Engineer: The target is a bacterial DNA-binding protein, with this sequence: MTKTLLNLSQAAQAVGITRRTLYNHVKQGKVTVSRDGKNNPVVDVSELIRVYGNVNLPEKQIPSISHRENTQKNFPHEQLTAMQKELAEMKQAITLMLEDKTLREKENQQHEDEKNQLREEIKKLSESLEQAQKKGFWSRLFG

The starting minibinder is: SDEEEELLERIFRNIAEQVADLLRIALRNGFDEMEEEIARRGERLAETAENILGSGGDIFDEAFDRYKKEKKEFLEEEEEN

How does it sit?

Analyst: Its first two helices lie along a target helix, covering Leu80, Met83, Leu87, Met90 and Ile94 with mostly hydrophobic side chains. The second and third helices also meet a polar region around the target's Arg19, Tyr23, Lys27 and Arg35. All structures and binding outcomes here are computed estimates, and none has been measured.

Engineer: The first trial gives the binder leucine in place of Ile15 and methionine in place of Leu22. Is it a weaker binder?

Analyst: Not weaker, just equivalent in the prediction. In the first helix, Leu15 keeps the target's Met83 and Leu87 but loses Gln84, while Met22 adds Leu87 to its existing contacts. Both stay hydrophobic, which probably suits this surface. The starting design remains the current lead.

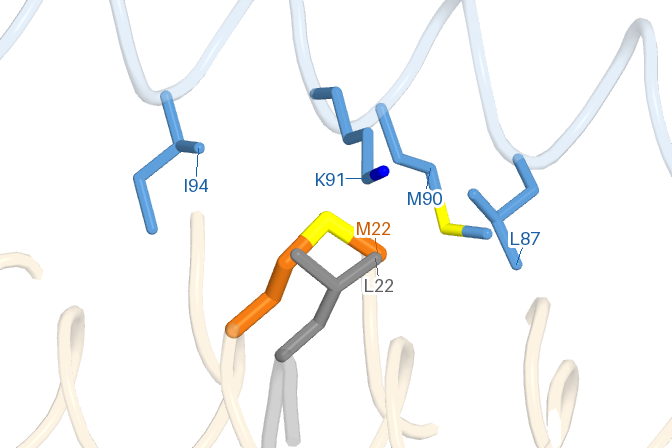
Methionine in place of Leu22 by Leu87, Met90, Lys91 and Ile94, with the old side chain gray, the new one orange and target residues blue. Dashes in these pictures mark polar contacts in a single prediction; the discussion ignores those that don't recur across predictions.

Engineer: With isoleucine in place of Gln18 and valine in place of Phe31, how does binding compare with the current lead?

Analyst: It is predicted to be weaker, so both are dropped. Ile18 cannot make glutamine's hydrogen bond to the target's Lys91. In the binder's loop, the smaller Val31 keeps Met97 but loses Leu98 and Lys101, and nearby Asn29 also loses Lys101. Either mutation could be responsible.

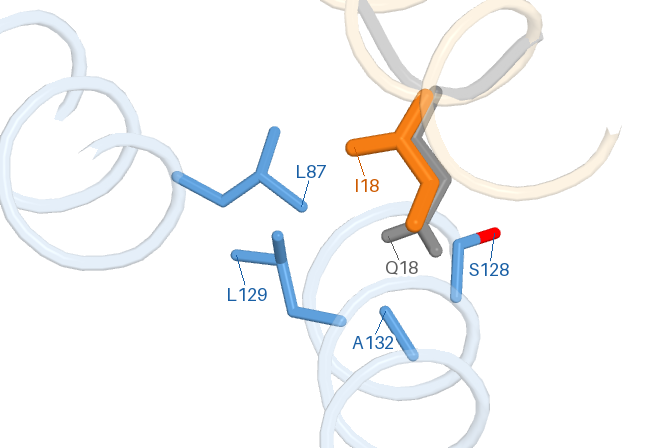
Isoleucine in place of Gln18, with the old binder laid onto the new pose and the target's Leu87, Ser128, Leu129 and Ala132 drawn.

Engineer: Rate isoleucine in place of Gln18 together with phenylalanine in place of Asp58: positive, negative or null for affinity?

Analyst: Null, by prediction. Ile18 rests against the target's Leu87 and Lys91. In the third helix, Phe58 trades a salt bridge with Arg35 for contact with Leu8 and Tyr23, perhaps an even exchange. This casts suspicion on Val31 in the previous trial, without isolating it. Neither mutation is kept.

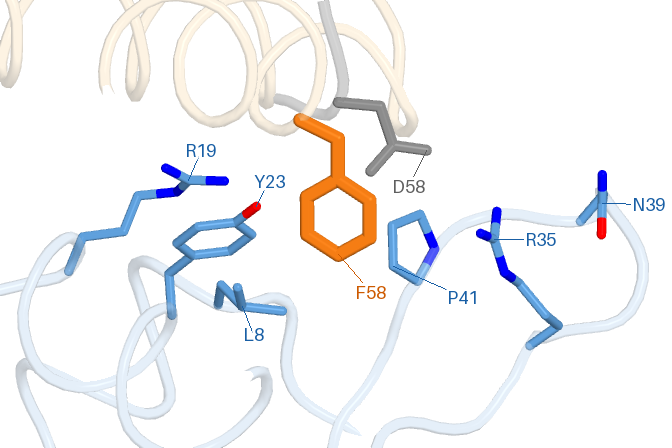
Phenylalanine in place of Asp58 among the target's Leu8, Arg19, Tyr23, Arg35, Asn39 and Pro41.

Engineer: Does glutamate in place of Arg40 enhance binding?

Analyst: No, predicted binding is unaltered, and Arg40 stays. Neither side chain at this second-helix position makes steady contact with the target, which may be why reversing the charge matters so little.

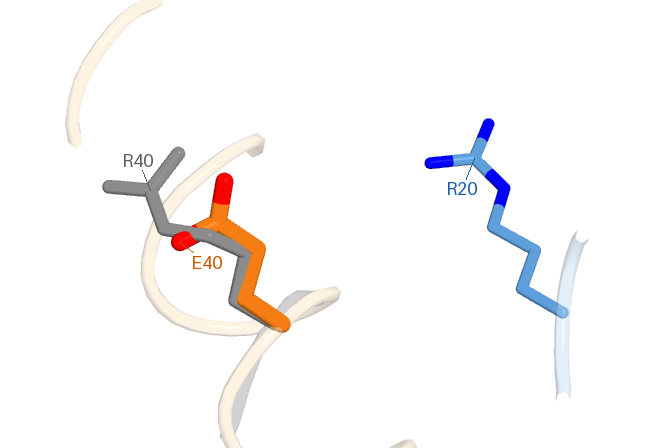
Glutamate in place of Arg40, shown with the target's Arg20.

Engineer: Would proline in place of Glu4 weaken the binder?

Analyst: No, it is modelled as equivalent and is not adopted. Glu4 lies against the target's Phe75, which Pro4 only grazes. Proline disrupts helices, but is often tolerated this close to their start.

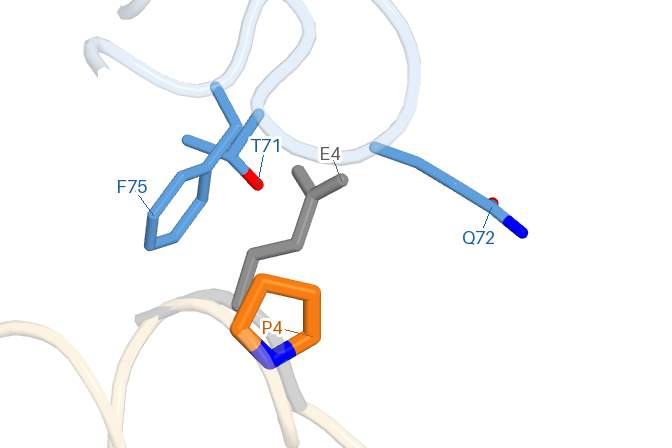
Proline in place of Glu4 near the target's Thr71, Gln72 and Phe75.

Engineer: Describe how the variant with leucine in place of Ile52 binds.

Analyst: It is expected to bind as the current lead does, so Ile52 stays. Both isomers sit in the second helix against the target's Pro76 and Gln79, and moving the branch point seems to matter little.

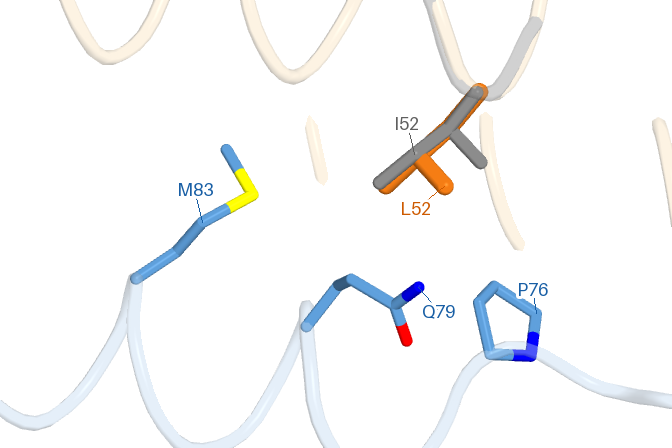
Leucine in place of Ile52 beside the target's Pro76, Gln79 and Met83.

Engineer: Is serine in place of Asn51 positive, negative or null?

Analyst: Most likely null for predicted affinity. The shorter serine gives up a hydrogen bond to the target's Asn7 and merely brushes Gln79. That bond from the second helix appears dispensable, but Asn51 remains.

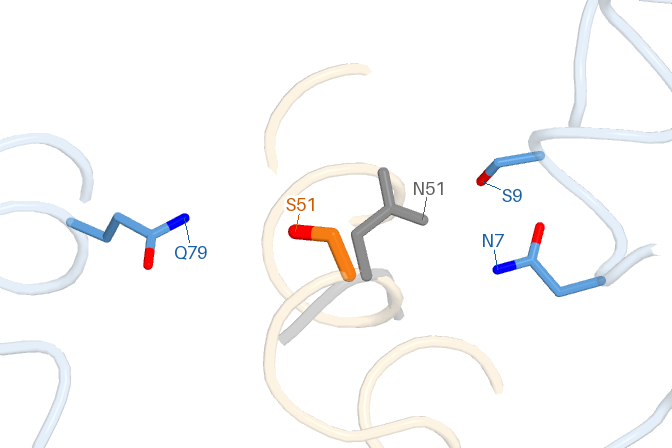
Serine in place of Asn51 with the target's Asn7, Ser9 and Gln79.

Engineer: Does threonine in place of Arg41 improve binding?

Analyst: No, computed binding is about the same. Thr41, in the second helix, still touches the target's Glu86 and Met90 but forfeits arginine's salt bridges to Glu86 and Glu89. Exposed salt bridges compete with water, so these may contribute little. The current lead is unchanged.

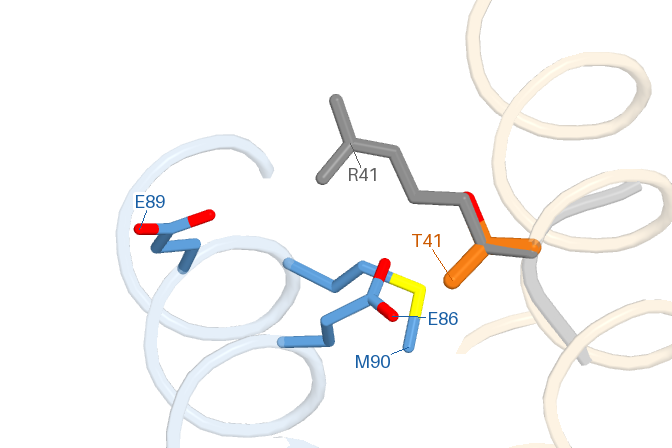
Threonine in place of Arg41 facing the target's Glu86, Glu89 and Met90.

Engineer: I wonder whether glutamate in place of Lys68 makes a weaker binder.

Analyst: It is predicted to be stronger, in fact, and becomes the current lead. Lys68, in the third helix, hardly reaches the target's Asn24, whereas Glu68 forms a salt bridge with Arg20. Replacing a positive charge with a negative one beside this basic patch plausibly explains the gain. In this design the binder's Asp61 and Asp65 also pair with Arg20.

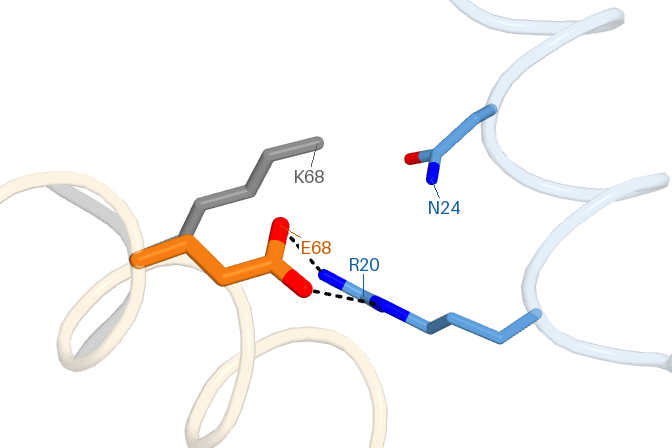
Glutamate in place of Lys68 near the target's Arg20 and Asn24.

Engineer: How does histidine in place of Asn29 compare with the current lead?

Analyst: Predicted binding is much the same, so Asn29 stays. At the end of the first helix, histidine preserves the hydrogen bond to the target's Lys101, and its new contact with Leu98 brings no evident benefit.

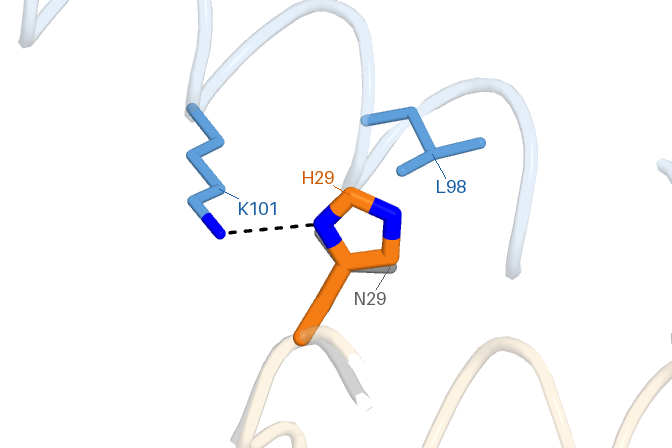
Histidine in place of Asn29 beside the target's Leu98 and Lys101.

Engineer: How would you rate glutamate in place of Asp65?

Analyst: Negative for predicted affinity, so it is discarded. From the third helix, Asp65 forms salt bridges with the target's Arg20 and Lys27, and both packs against and hydrogen-bonds to Tyr23. Glu65 retains only the hydrogen bond, and the binder's Asp61 loses Arg20 too. With the charge unchanged, the extra methylene probably misplaces the carboxylate.

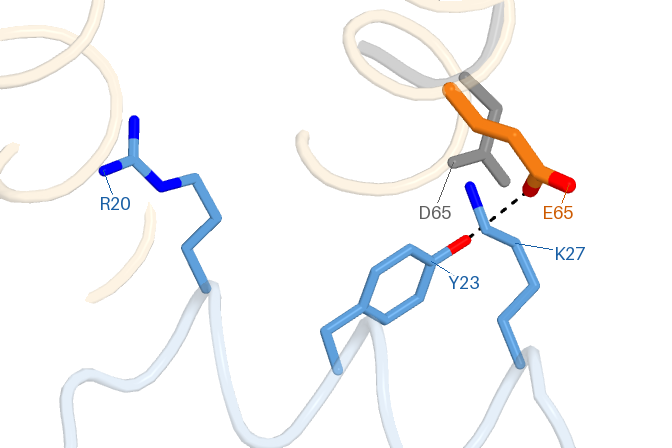
Glutamate in place of Asp65 with the target's Arg20, Tyr23 and Lys27.

Engineer: Does alanine in place of Leu7 strengthen binding?

Analyst: No, modelled binding holds level, and Leu7 remains. Alanine loses touch with the target's Phe75, but the binder's Glu4 and Leu8 still cover that ring, perhaps sufficiently.

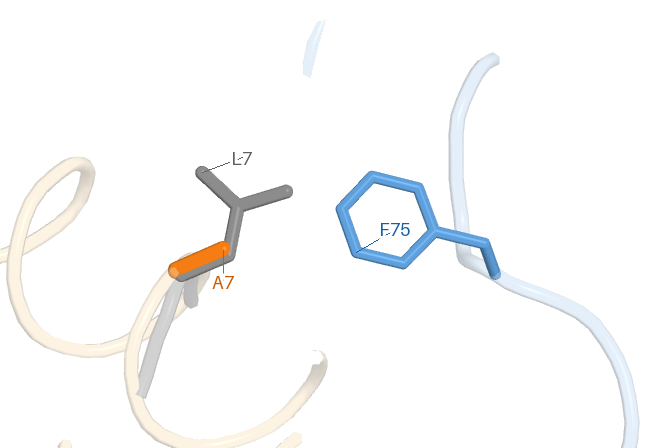
Alanine in place of Leu7 near the target's Phe75.

Engineer: Is the binder weaker with asparagine in place of Ile15 and tyrosine in place of Phe64?

Analyst: No, the prediction is equivalent, and neither is kept. Polar Asn15 loses the target's Met83 and Gln84 but holds Leu87, which the binder's Leu45 now reaches too. In the third helix, Tyr64 lies against Arg20 as phenylalanine does. The contacts don't fully explain why losing hydrophobic packing costs so little.

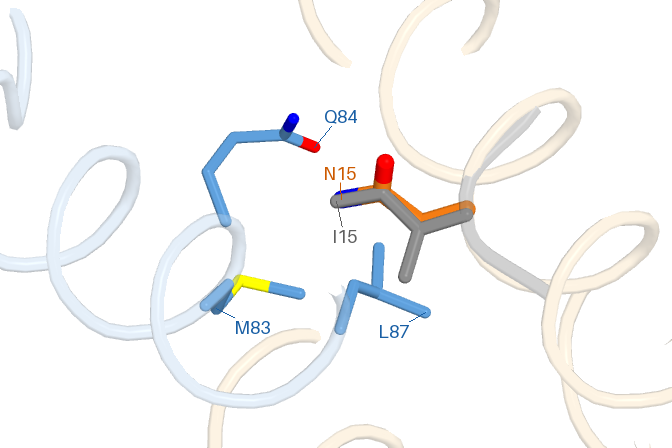
Asparagine in place of Ile15 by the target's Met83, Gln84 and Leu87.

Engineer: Describe binding with glutamate in place of both Ile25 and Asp65.

Analyst: It is computed to be weaker than the current lead, and both are dropped. Glu25, in the first helix, still meets the target's Ile94 and Leu98, though it brings a charge to hydrophobic neighbours. Glu65 keeps Lys27 this time, but it and the binder's Asp61 again lose Arg20. Since Glu65 alone is unfavorable, the cost of Glu25 is unknown.

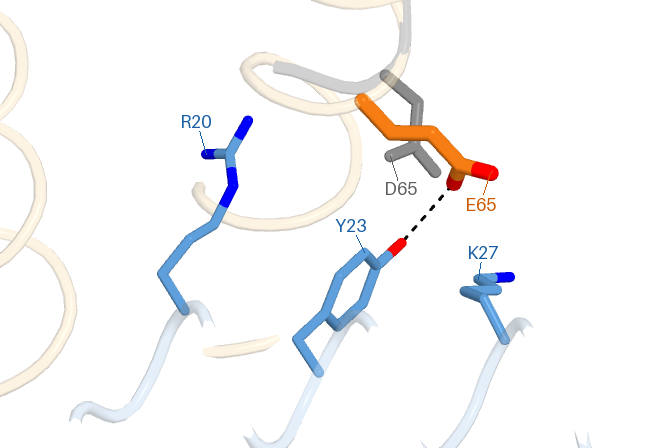
Glutamate in place of Asp65, from the paired mutation, with the target's Arg20, Tyr23 and Lys27.

Engineer: What rating goes to tyrosine in place of Ile52 with glutamine in place of Asp61?

Analyst: Negative, the prediction says, so neither carries forward. Tyr52 keeps the target's Pro76 but loses Gln79. Neutral Gln61, in the third helix, exchanges salt bridges with Arg19 and Arg20 for a hydrogen bond to Arg19, and the binder's Asp65 loses its salt bridges as well. Disruption of the acidic cluster is a plausible cause, though tyrosine may share the blame.

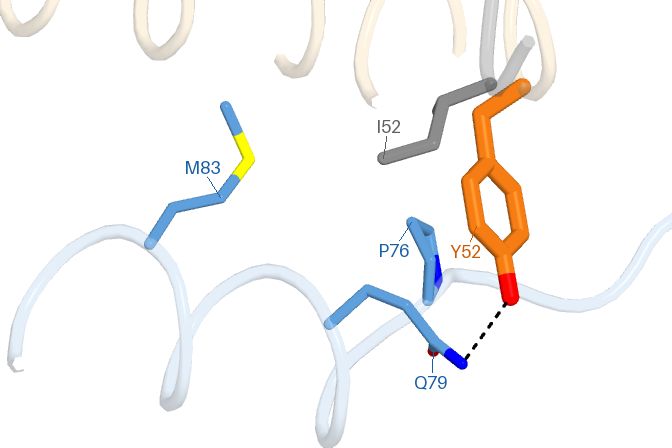
Tyrosine in place of Ile52 beside the target's Pro76, Gln79 and Met83.

Engineer: Does glutamate in place of Phe31 enhance binding?

Analyst: No, expected binding is unaltered, and Phe31 stays. Glu31 keeps the target's Met97, loses Leu98 and forms a salt bridge with Lys101. That pairing may make up for the missing ring, something valine could not offer.

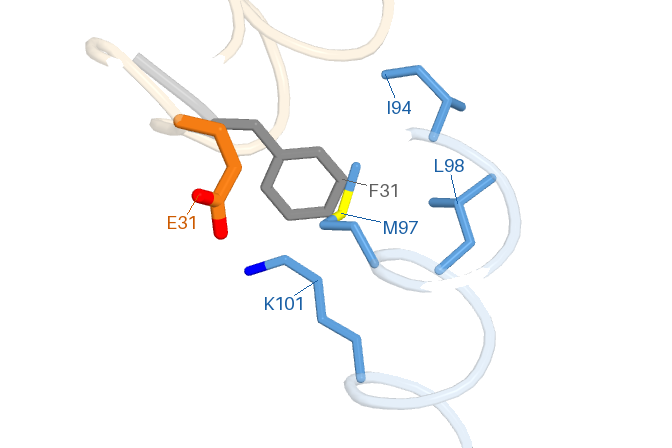
Glutamate in place of Phe31 with the target's Ile94, Met97, Leu98 and Lys101.

Engineer: Would arginine in place of Glu6 and glutamate in place of Asp58 make a weaker binder?

Analyst: A stronger one, by prediction, and both enter the current lead. Position 6, in the first helix, has no steady target contact before or after. Glu58 keeps the salt bridge with the target's Arg35 and touches Pro41. Its longer reach may help, but Asp58 also touches Pro41 in some designs, so the contacts settle little and neither mutation can take sole credit.

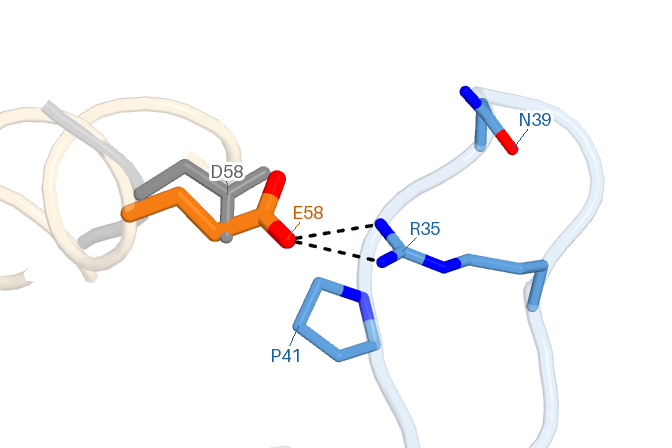
Glutamate in place of Asp58 with the target's Arg35, Asn39 and Pro41.

Engineer: Which design is best overall?

Analyst: The one carrying Arg6, Glu58 and Glu68. It is predicted to bind far better than the start, with a confidently modelled interface. Its sequence is: SDEEERLLERIFRNIAEQVADLLRIALRNGFDEMEEEIARRGERLAETAENILGSGGEIFDEAFDRYEKEKKEFLEEEEEN

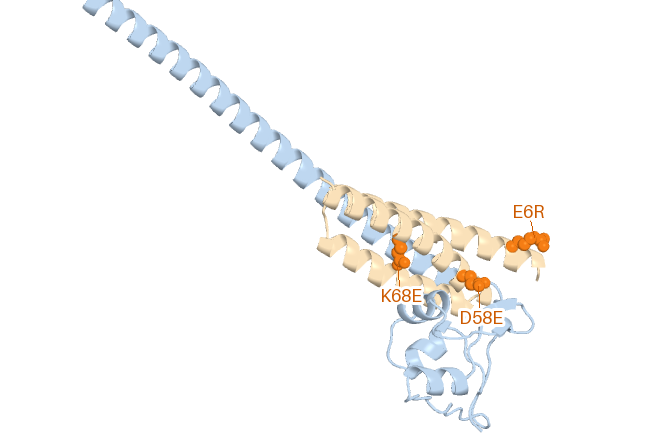
The final complex, with the target pale blue, the binder pale orange and side chains that differ from the start as orange spheres.

Engineer: What does this target want from a binder?

Analyst: The predictions favor a hydrophobic face along the target's helix and acidic side chains against its basic patch. The binder's Leu8, Ile11, Phe12, Leu22, Ile25, Phe31, Met34, Ile38 and Leu45 form much of that face, spanning the target's Phe75 to Leu98, though many were never varied. The binder's Glu50, also unvaried, engages the target's Ser9 and Arg19. Mutations at binder positions 4, 7, 29, 41 and 51 make little predicted difference.

The clearest preferences lie in the binder's third helix: glutamate at 68 for the target's Arg20, and the shorter aspartate at 65 for Arg20, Tyr23 and Lys27. Less certainly, the predictions favor aspartate at 61 for Arg19 and Arg20, and glutamate at 58 for Arg35, which comes paired with Arg6. Avoid lysine at 68 and glutamate at 65, and be wary of neutralizing 61 or shrinking 31 to valine.